# Side-chain swaps in a nanobody against a YCII-related protein

The starting design is a 115-residue nanobody, modelled with all three of its CDR loops against a YCII-related domain-containing protein from the Terrabacteria group.

Target sequence: MAYFVLKFVPHRPDFPADLSDAESSVMNEHFAYWQKRLKDGVAVVYGPVGDPAGVWGLAVVEVGAHADALALRDGDPVVAGGLGVTEVYPMLNALVR

Starting nanobody: EVQLVESGGGLVQAGESLRLSCAASGSNFLAIEMGWYRQPPGKQREGVAAITFFGKTTYAESVKGRFAISKANAKNTVYLQMNSLRPEDTAVYYCKVVGWSFRYWGQGTQVTVSS

Computed backbone of the complex, before any changes:
């Protein structure tokens, strides 16, 4: 098993304070998507990061291969819905609970 | 689940002050933005003031210089200091808290300003 960082970067700095109704619907699906991955033990932690340059989303995942992390990226409703882009980085080491 | 509890409303005379507070409880999160909206009698709900996680504030033109928004991050609490109150500030005041995936509204607190 390996650990990966998924960093979702929204297209605009005021996200999600300025969401449209359609974007809000996508964000609800996004929440459910990661809530399930937390319950299944795939996600170690998920949440928004307070960055002065703009809030972005963090997920840390435990999967068998890099391709599995890419599949998690591509399955995320915020990526499929075009609300931003998600960067994927391997963790070179991980200490977990 | 997040619950919002507003307090500090009441009946006051024109020219007096009130301080509203809104505490978010029940969930382990930090708000991206917190704010106050109001609904005057017979009118639509309107924005009053907002503060971002990073401390940027915005105000409706009608309250600039009289109202001040602030927050206490450790308590997940937002405050609205309302000075020099006018009868036209009479409204139900609602707290709004913006999270990553959801928005939360308070149940409202009545502010009544008599002349």
């Amino acid at each position: 098993m390996a650990y990966f960082v998924l960093k979702f970067v929204p297209h605009r700095p005021d996200f999600p304070a300025d969401l449209s109704d359609a974007e809000s619907s996508v964000m609800n699906e996004h929440f459910a998507y990661w809530q399930k991955r937390l319950k299944d033990g795939v996600a170690v932690v998920y949440g928004p990061v307070g960055d002065p340059a703009g809030v972005w989303g963090l997920a840390v995942v435990e999967v068998g291969a890099h391709a599995d992390a890419l599949a998690l990226r591509d399955g995320d409703p915020v990526v499929a819905g075009g609300l931003g882009v998600t960067e994927v980085y391997p963790m070179l080491n991980a200490l977990v609970r | 689940e997040v619950q919002l509890v507003e307090s500090g409303g009441g009946l006051v005379q024109a020219g007096e002050s009130l301080r509203l507070s809104c505490a978010a409880s029940g969930s382990n999160f930090l708000a991206i933005e917190m704010g106050w909206y109001r609904q005057p009698p017979g009118k639509q709900r309107e924005g009053v003031a907002a503060i971002t996680f990073f401390g940027k504030t915005t105000y409706a033109e009608s309250v600039k210089g009289r109202f001040a928004i602030s927050k206490a991050n450790a308590k997940n609490t937002v405050y609205l200091q309302m000075n020099s109150l006018r009868p036209e500030d009479t409204a139900v005041y609602y707290c709004k808290v913006v999270g990553w995936s959801f928005r939360y509204w308070g149940q409202g607190t009545q502010v009544t300003v008599s002349s």

Residues are numbered sequentially along each chain, with no antibody scheme. From CDR1, Ile32 rests on the target's Pro16 and Val55. From CDR2, Phe54 lies along target residues 50 to 52. In CDR3, Trp100 sits among largely nonpolar target residues, Ser101 meets the target's Phe31, and Arg103 reaches its Pro16 and Leu19.

All structures and binding outcomes here come from computation, and none has been measured. Each candidate is built on, and compared with, the working design, meaning the best so far.

## Phe54→Lys

What happens when CDR2 trades an aromatic ring for a positive charge?

Result: The swap is predicted to diminish binding. Phe54 covers the target's Gly50, Asp51 and Pro52, whereas the lysine version finds no reliable pose. Having Asp51 nearby is evidently no guarantee that a positive charge will suit.

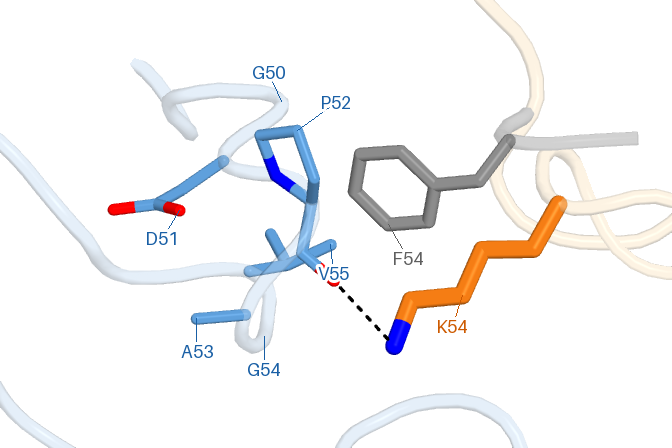
Phe54→Lys near target Gly50, Asp51 and Pro52, with the old side chain gray, the new one orange and target residues blue. In every panel, a dashed line is a polar contact in that particular model; some don't hold up in repeat predictions, and the text doesn't count them.

## Ser101→Ala

Does it matter if this CDR3 residue loses its hydroxyl?

Result: The swap is predicted to be beneficial, and Ala101 enters the working design. Serine touches only the target's Phe31, while alanine also meets Met27. These greasy neighbours probably prefer a nonpolar partner.

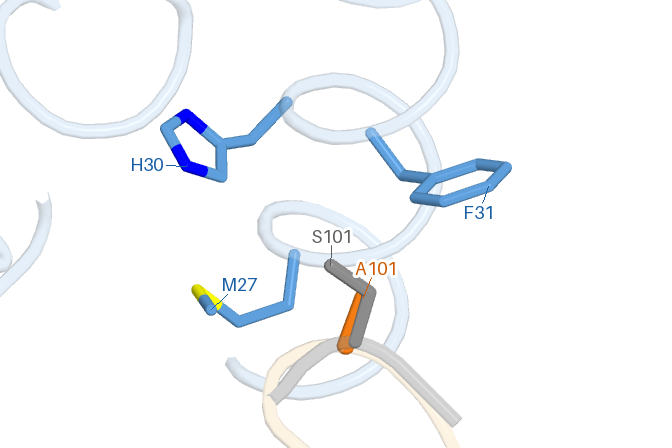
Ser101→Ala beside target Met27, His30 and Phe31.

## Phe102→His and Arg103→Leu

What if one CDR3 residue becomes more polar and the next less so?

Result: Together they give a predicted loss. His102 hydrogen-bonds to the target's Asn28 but gives up phenylalanine's packing on Asn28 and Phe31. Leu103 only grazes target Pro16, losing arginine's backbone hydrogen bond there and its contact with Leu19. The blame cannot be divided between the swaps.

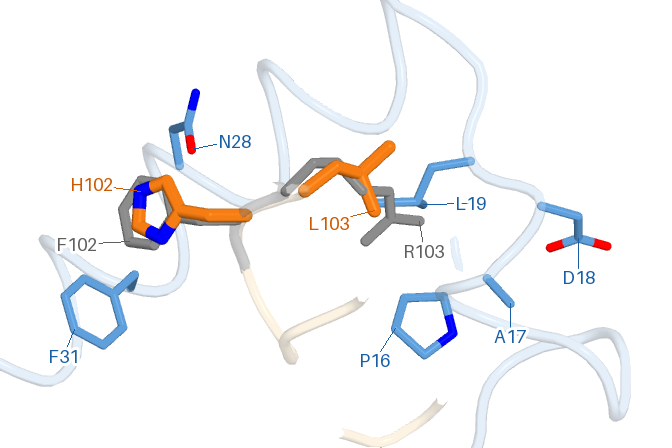
Phe102→His and Arg103→Leu with target Pro16, Leu19, Asn28 and Phe31.

## Phe53→Trp

How does a larger ring fare in CDR2?

Result: It is predicted to be neutral, so Phe53 stays. Phenylalanine has no consistent target contact in this design, and tryptophan merely brushes the target's Gly50, so the extra bulk buys little.

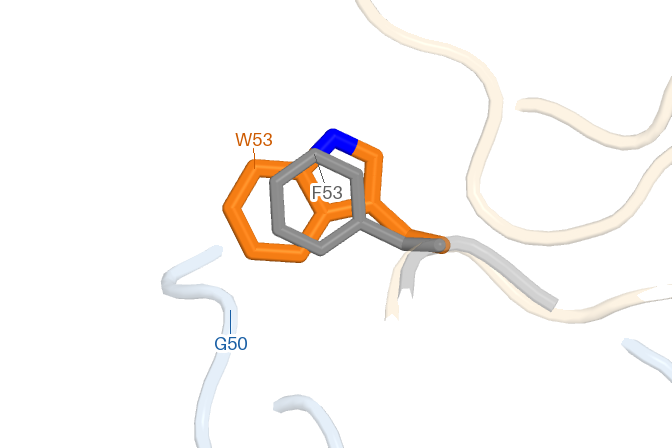
Phe53→Trp near target Gly50.

## Trp100→Met and Phe102→Asp

What follows from replacing two CDR3 rings with a flexible chain and an acid?

Result: The predicted loss is large, and no dependable pose remains. Trp100 normally packs among the target's Phe8, Phe15, Pro16, Met27, Pro48 and residues 55 to 57, and hydrogen-bonds to His30 and Tyr46. Phe102 covers target Asn28 and Phe31. Either replacement could be responsible.

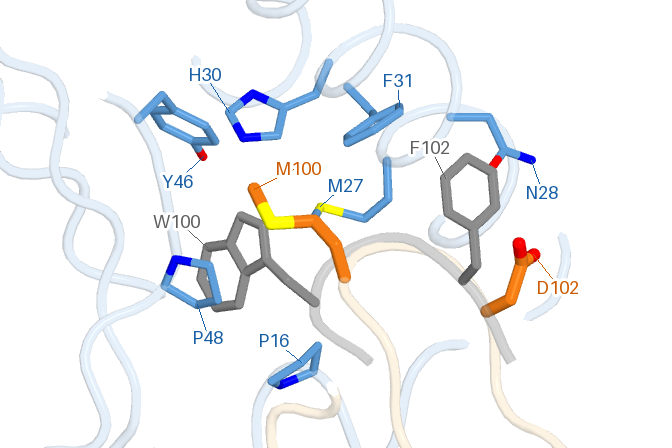
Trp100→Met and Phe102→Asp among target Pro16, Met27, Asn28, His30, Phe31 and Tyr46.

## Ala101→Asn

How is an amide received at this CDR3 position?

Result: Asparagine is predicted to diminish binding sharply. Alanine's fit against the target's Met27 and Phe31 gives way to an uncertain pose. Burying an amide there would plausibly strip away its water without offering good hydrogen bonds in return.

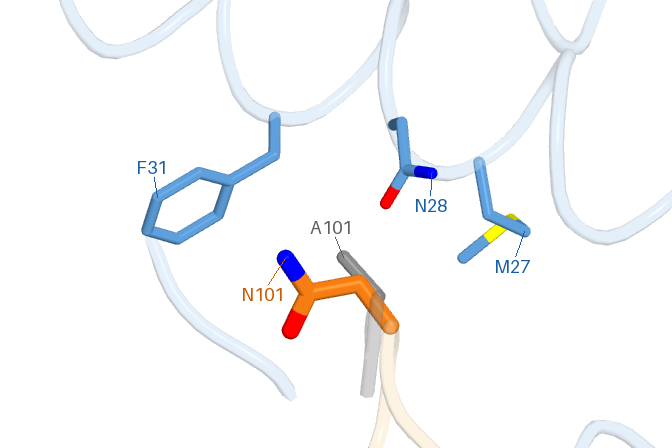
Ala101→Asn beside target Met27, Asn28 and Phe31.

## Ala101→Val

And what about a branched hydrocarbon?

Result: Valine is predicted to be neutral, and Ala101 remains. It meets the same target residues, Met27 and Phe31, while the binder's Phe102 slips off target Asn28. The added carbons fit but reach no new partner.

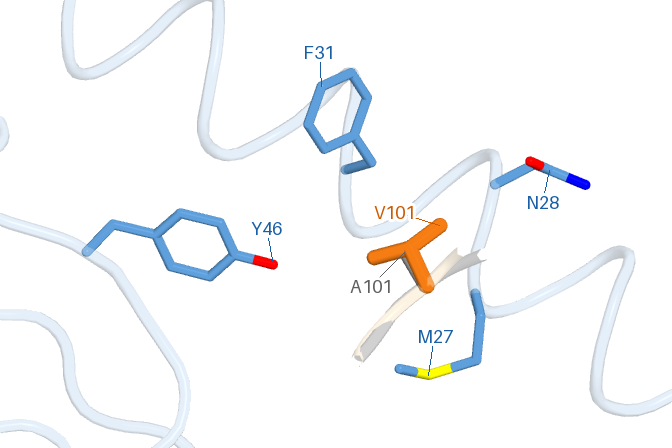
Ala101→Val with target Met27, Asn28, Phe31 and Tyr46.

## Arg103→Ser

What happens when this long, charged CDR3 side chain is cut short?

Result: Predicted binding is about unchanged, and Arg103 is kept. Serine loses arginine's hold on the target's Pro16 and Leu19, and the binder's Ala101 leaves target Met27. Even a backbone hydrogen bond, like arginine's to Pro16, can apparently be dispensable.

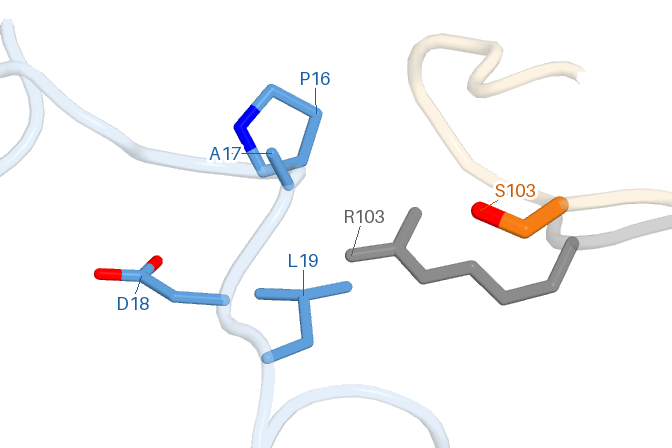
Arg103→Ser beside target residues Pro16 to Leu19.

## Arg103→Met

What if the side chain stays long but loses its charge?

Result: This candidate is predicted to be neutral and is set aside. Methionine packs against the target's Pro16, Ala17 and Leu19 without the hydrogen bond. The position seems tolerant, hinting that His102 drove the earlier paired loss, though that swap is never tested alone.

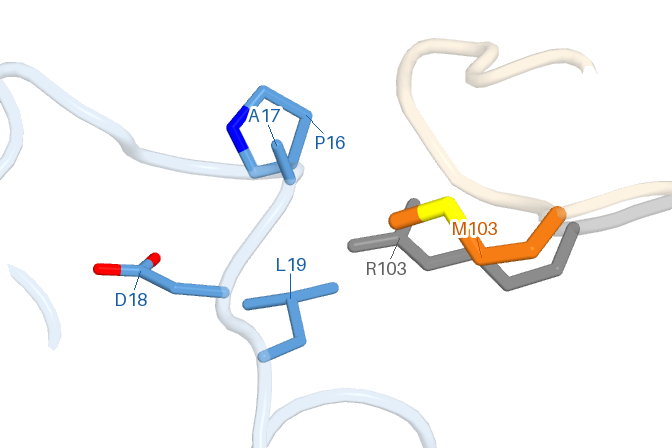
Arg103→Met near target Pro16, Ala17 and Leu19.

## Ile32→Thr

How does CDR1 respond to a smaller, more polar branched residue?

Result: The swap is predicted to be deleterious. Threonine still touches the target's Pro16 and Val55, and the binder's Arg103 shifts its backbone hydrogen bond from target Pro16 to Leu19. With the partners at position 32 unchanged, the likely cost is poorer nonpolar packing.

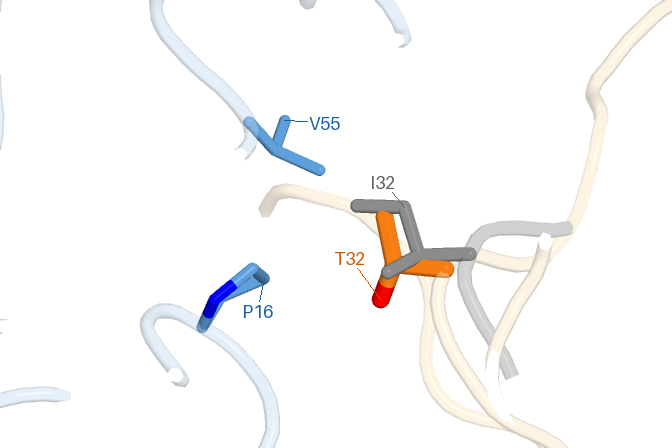
Ile32→Thr against target Pro16 and Val55.

## Val98→His

What does a polar ring do near the base of CDR3?

Result: It brings a large predicted loss. Valine only skims the target's Pro16 and Ala17, yet with histidine the model cannot settle on a pose. A light contact may mark a tight space, or a residue that supports its loop.

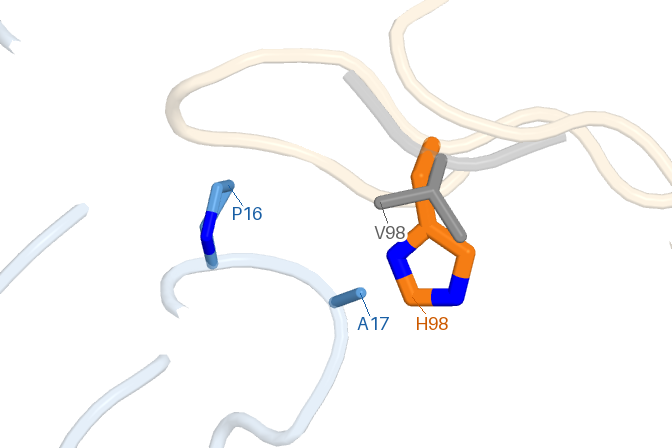
Val98→His near target Pro16 and Ala17.

## Phe54→Arg and Arg103→Asp

Suppose CDR2 gains a positive charge while CDR3 has one reversed?

Result: The pair is predicted to diminish binding. Arg54 leaves target residues 50 to 52 for Pro13, Gly54 and a salt bridge with Asp14, which the binder's Thr52 also hydrogen-bonds. Meanwhile Asp103 makes no lasting contact, and the binder's Ala101 and Phe102 lose target Met27 and Asn28, respectively. The new polar bonds apparently fail to pay for the shifted pose.

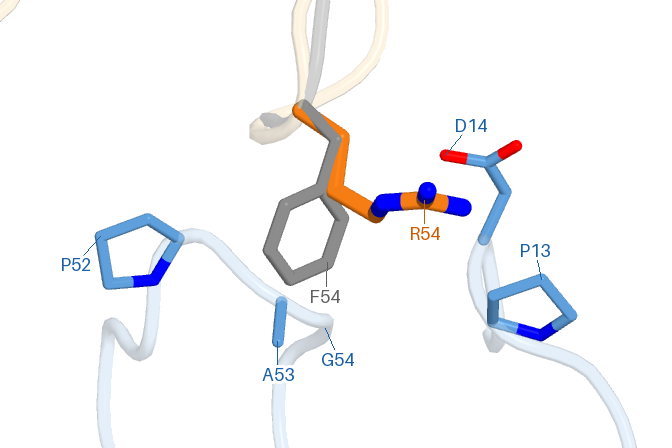
Phe54→Arg near target Pro13, Asp14 and Gly54, with the old binder laid onto the new pose.

## Trp100→Phe

Are these two aromatics interchangeable in CDR3?

Result: Phenylalanine is predicted to be strongly deleterious, leaving no trustworthy pose. It is smaller and lacks tryptophan's ring NH, so it probably can neither fill the pocket around the target's Phe8, Phe15 and Met27 nor replace the hydrogen bonding to His30 and Tyr46.

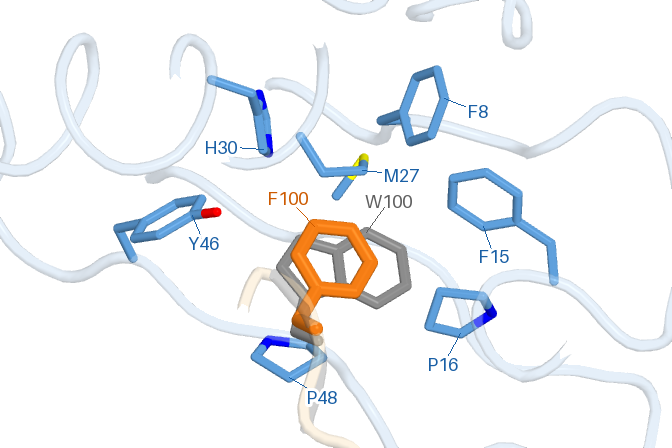
Trp100→Phe amid target Phe8, Phe15, Met27, His30 and Tyr46.

## Phe54→Tyr and Ala101→Phe

What comes of adding a hydroxyl in CDR2 and a ring in CDR3?

Result: The predicted gain is large, and both swaps join the working design. Tyr54 keeps the packing on target residues 50 to 52 and adds a hydrogen bond to Gly50's backbone. Phe101 trades the target's Met27 for His30 and Tyr46 while keeping Phe31, giving it three aromatic neighbours.

Elsewhere, the binder's Trp100 loses its bond to target His30, and Arg103 bonds to target Ser24 and Leu19 instead of Pro16. This candidate alone cannot apportion the credit.

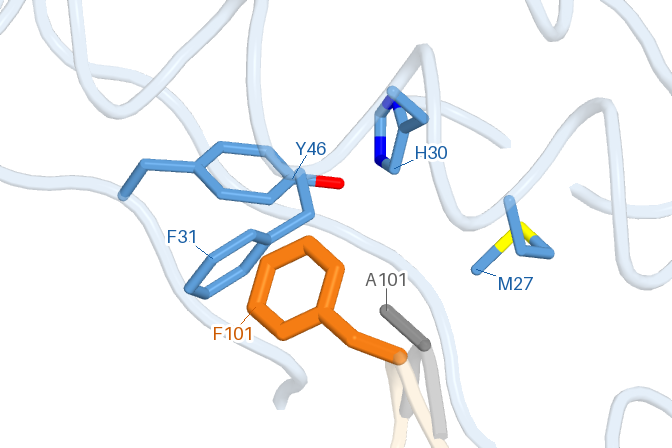
Ala101→Phe with target Met27, His30, Phe31 and Tyr46.

## Phe101→Leu

Does it matter whether this large nonpolar residue is aromatic?

Result: Leucine is predicted to diminish binding greatly. The packing on the target's His30, Phe31 and Tyr46 is replaced by an unreliable pose. Since alanine and valine were tolerated earlier, the likely issue is shape: a flat ring fits where leucine's fork does not.

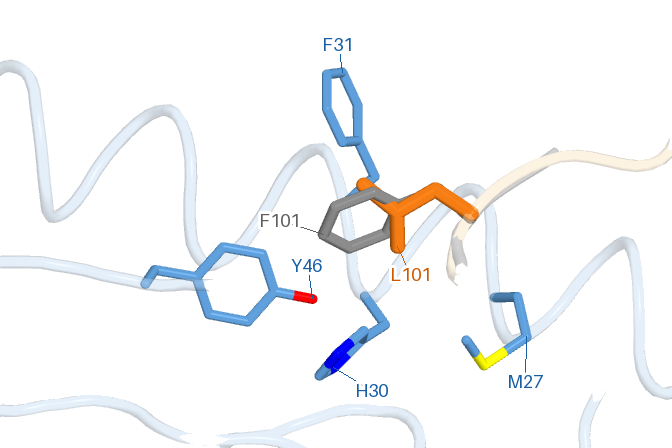
Phe101→Leu beside target His30, Phe31 and Tyr46.

## Tyr54→Asp

How does a short acid compare with tyrosine in CDR2?

Result: Aspartate is predicted to boost binding and is carried forward. It gives up tyrosine's hydrogen bond and packing, just brushing the target's Pro52, while the binder's Phe53 settles onto target Gly50 and Val55. The benefit may therefore be indirect, since aspartate's own contacts do not explain it.

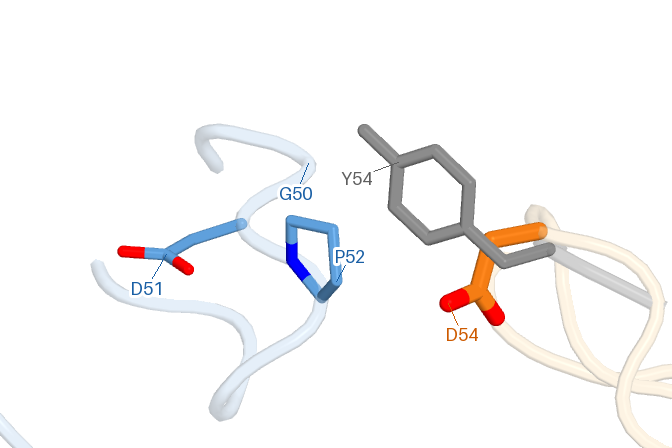
Tyr54→Asp near target Gly50, Asp51 and Pro52.

## Val98→Lys

What does a long, flexible amine do at this CDR3 position?

Result: A large loss is predicted. Valine now packs on the target's Pro16 and Ala17. Lysine keeps Ala17 and hydrogen-bonds to its backbone but abandons Pro16, and the binder's Glu33 loses target Ala17. As with histidine, a larger polar residue seems ill suited here.

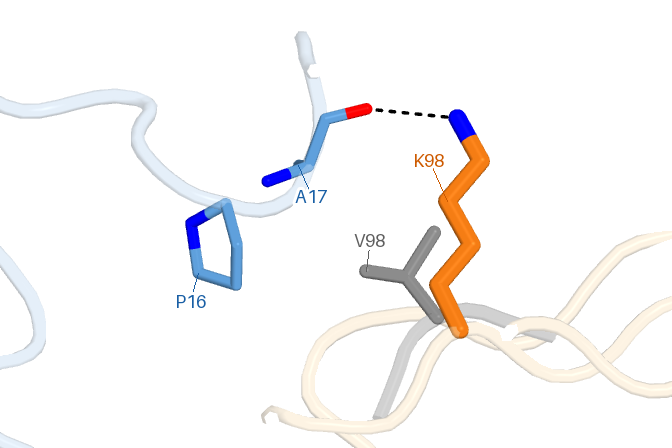
Val98→Lys beside target Pro16 and Ala17.

## Phe53→Ser

What if this CDR2 ring gives way to a small polar group?

Result: The swap is predicted to be highly deleterious. Serine cannot hold phenylalanine's contacts with the target's Gly50 and Val55, and the binder's Arg103 loses target Leu19. A residue that began without steady contacts now appears to matter considerably.

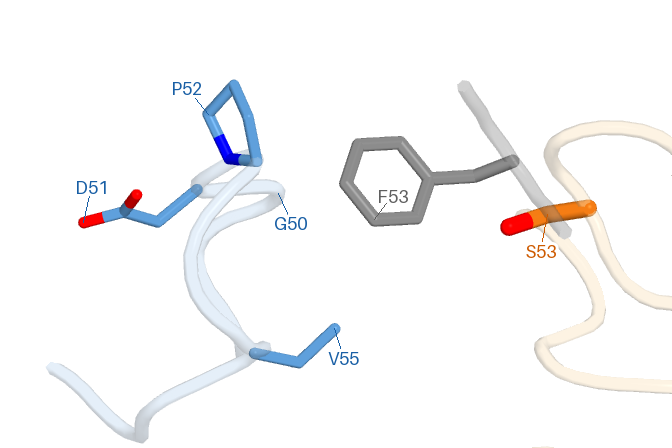
Phe53→Ser near target Gly50, Pro52 and Val55.

## The final design

The best design overall differs from the start by Phe54→Asp and Ser101→Phe. It is predicted to bind far better, with a confidently modelled interface.

Final nanobody: EVQLVESGGGLVQAGESLRLSCAASGSNFLAIEMGWYRQPPGKQREGVAAITFDGKTTYAESVKGRFAISKANAKNTVYLQMNSLRPEDTAVYYCKVVGWFFRYWGQGTQVTVSS

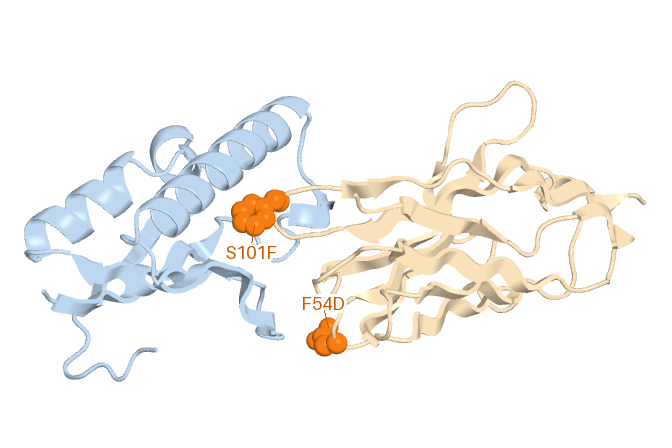
The final complex, with the target pale blue, the binder pale orange and the side chains changed from the start as orange spheres.

## What this target wants

The predictions favor an aromatic core in the binder's CDR3. Trp100 fills the main pocket, Phe101 meets the target's His30, Phe31 and Tyr46, and Phe102 adds cover on Phe31. Around that core, they favor nonpolar Ile32 and compact Val98 against target Pro16, and Phe53 against target Gly50 and Val55. Binder position 54 does best with aspartate, while 103 tolerates arginine, serine or methionine.

The predictions argue against shrinking the binder's Trp100, placing asparagine or leucine at 101, bulky polar residues at 98, small polar ones at 32 or 53, and probably positive charge at 54. Across these candidates, a new hydrogen bond or salt bridge is a poor trade for well-fitted packing.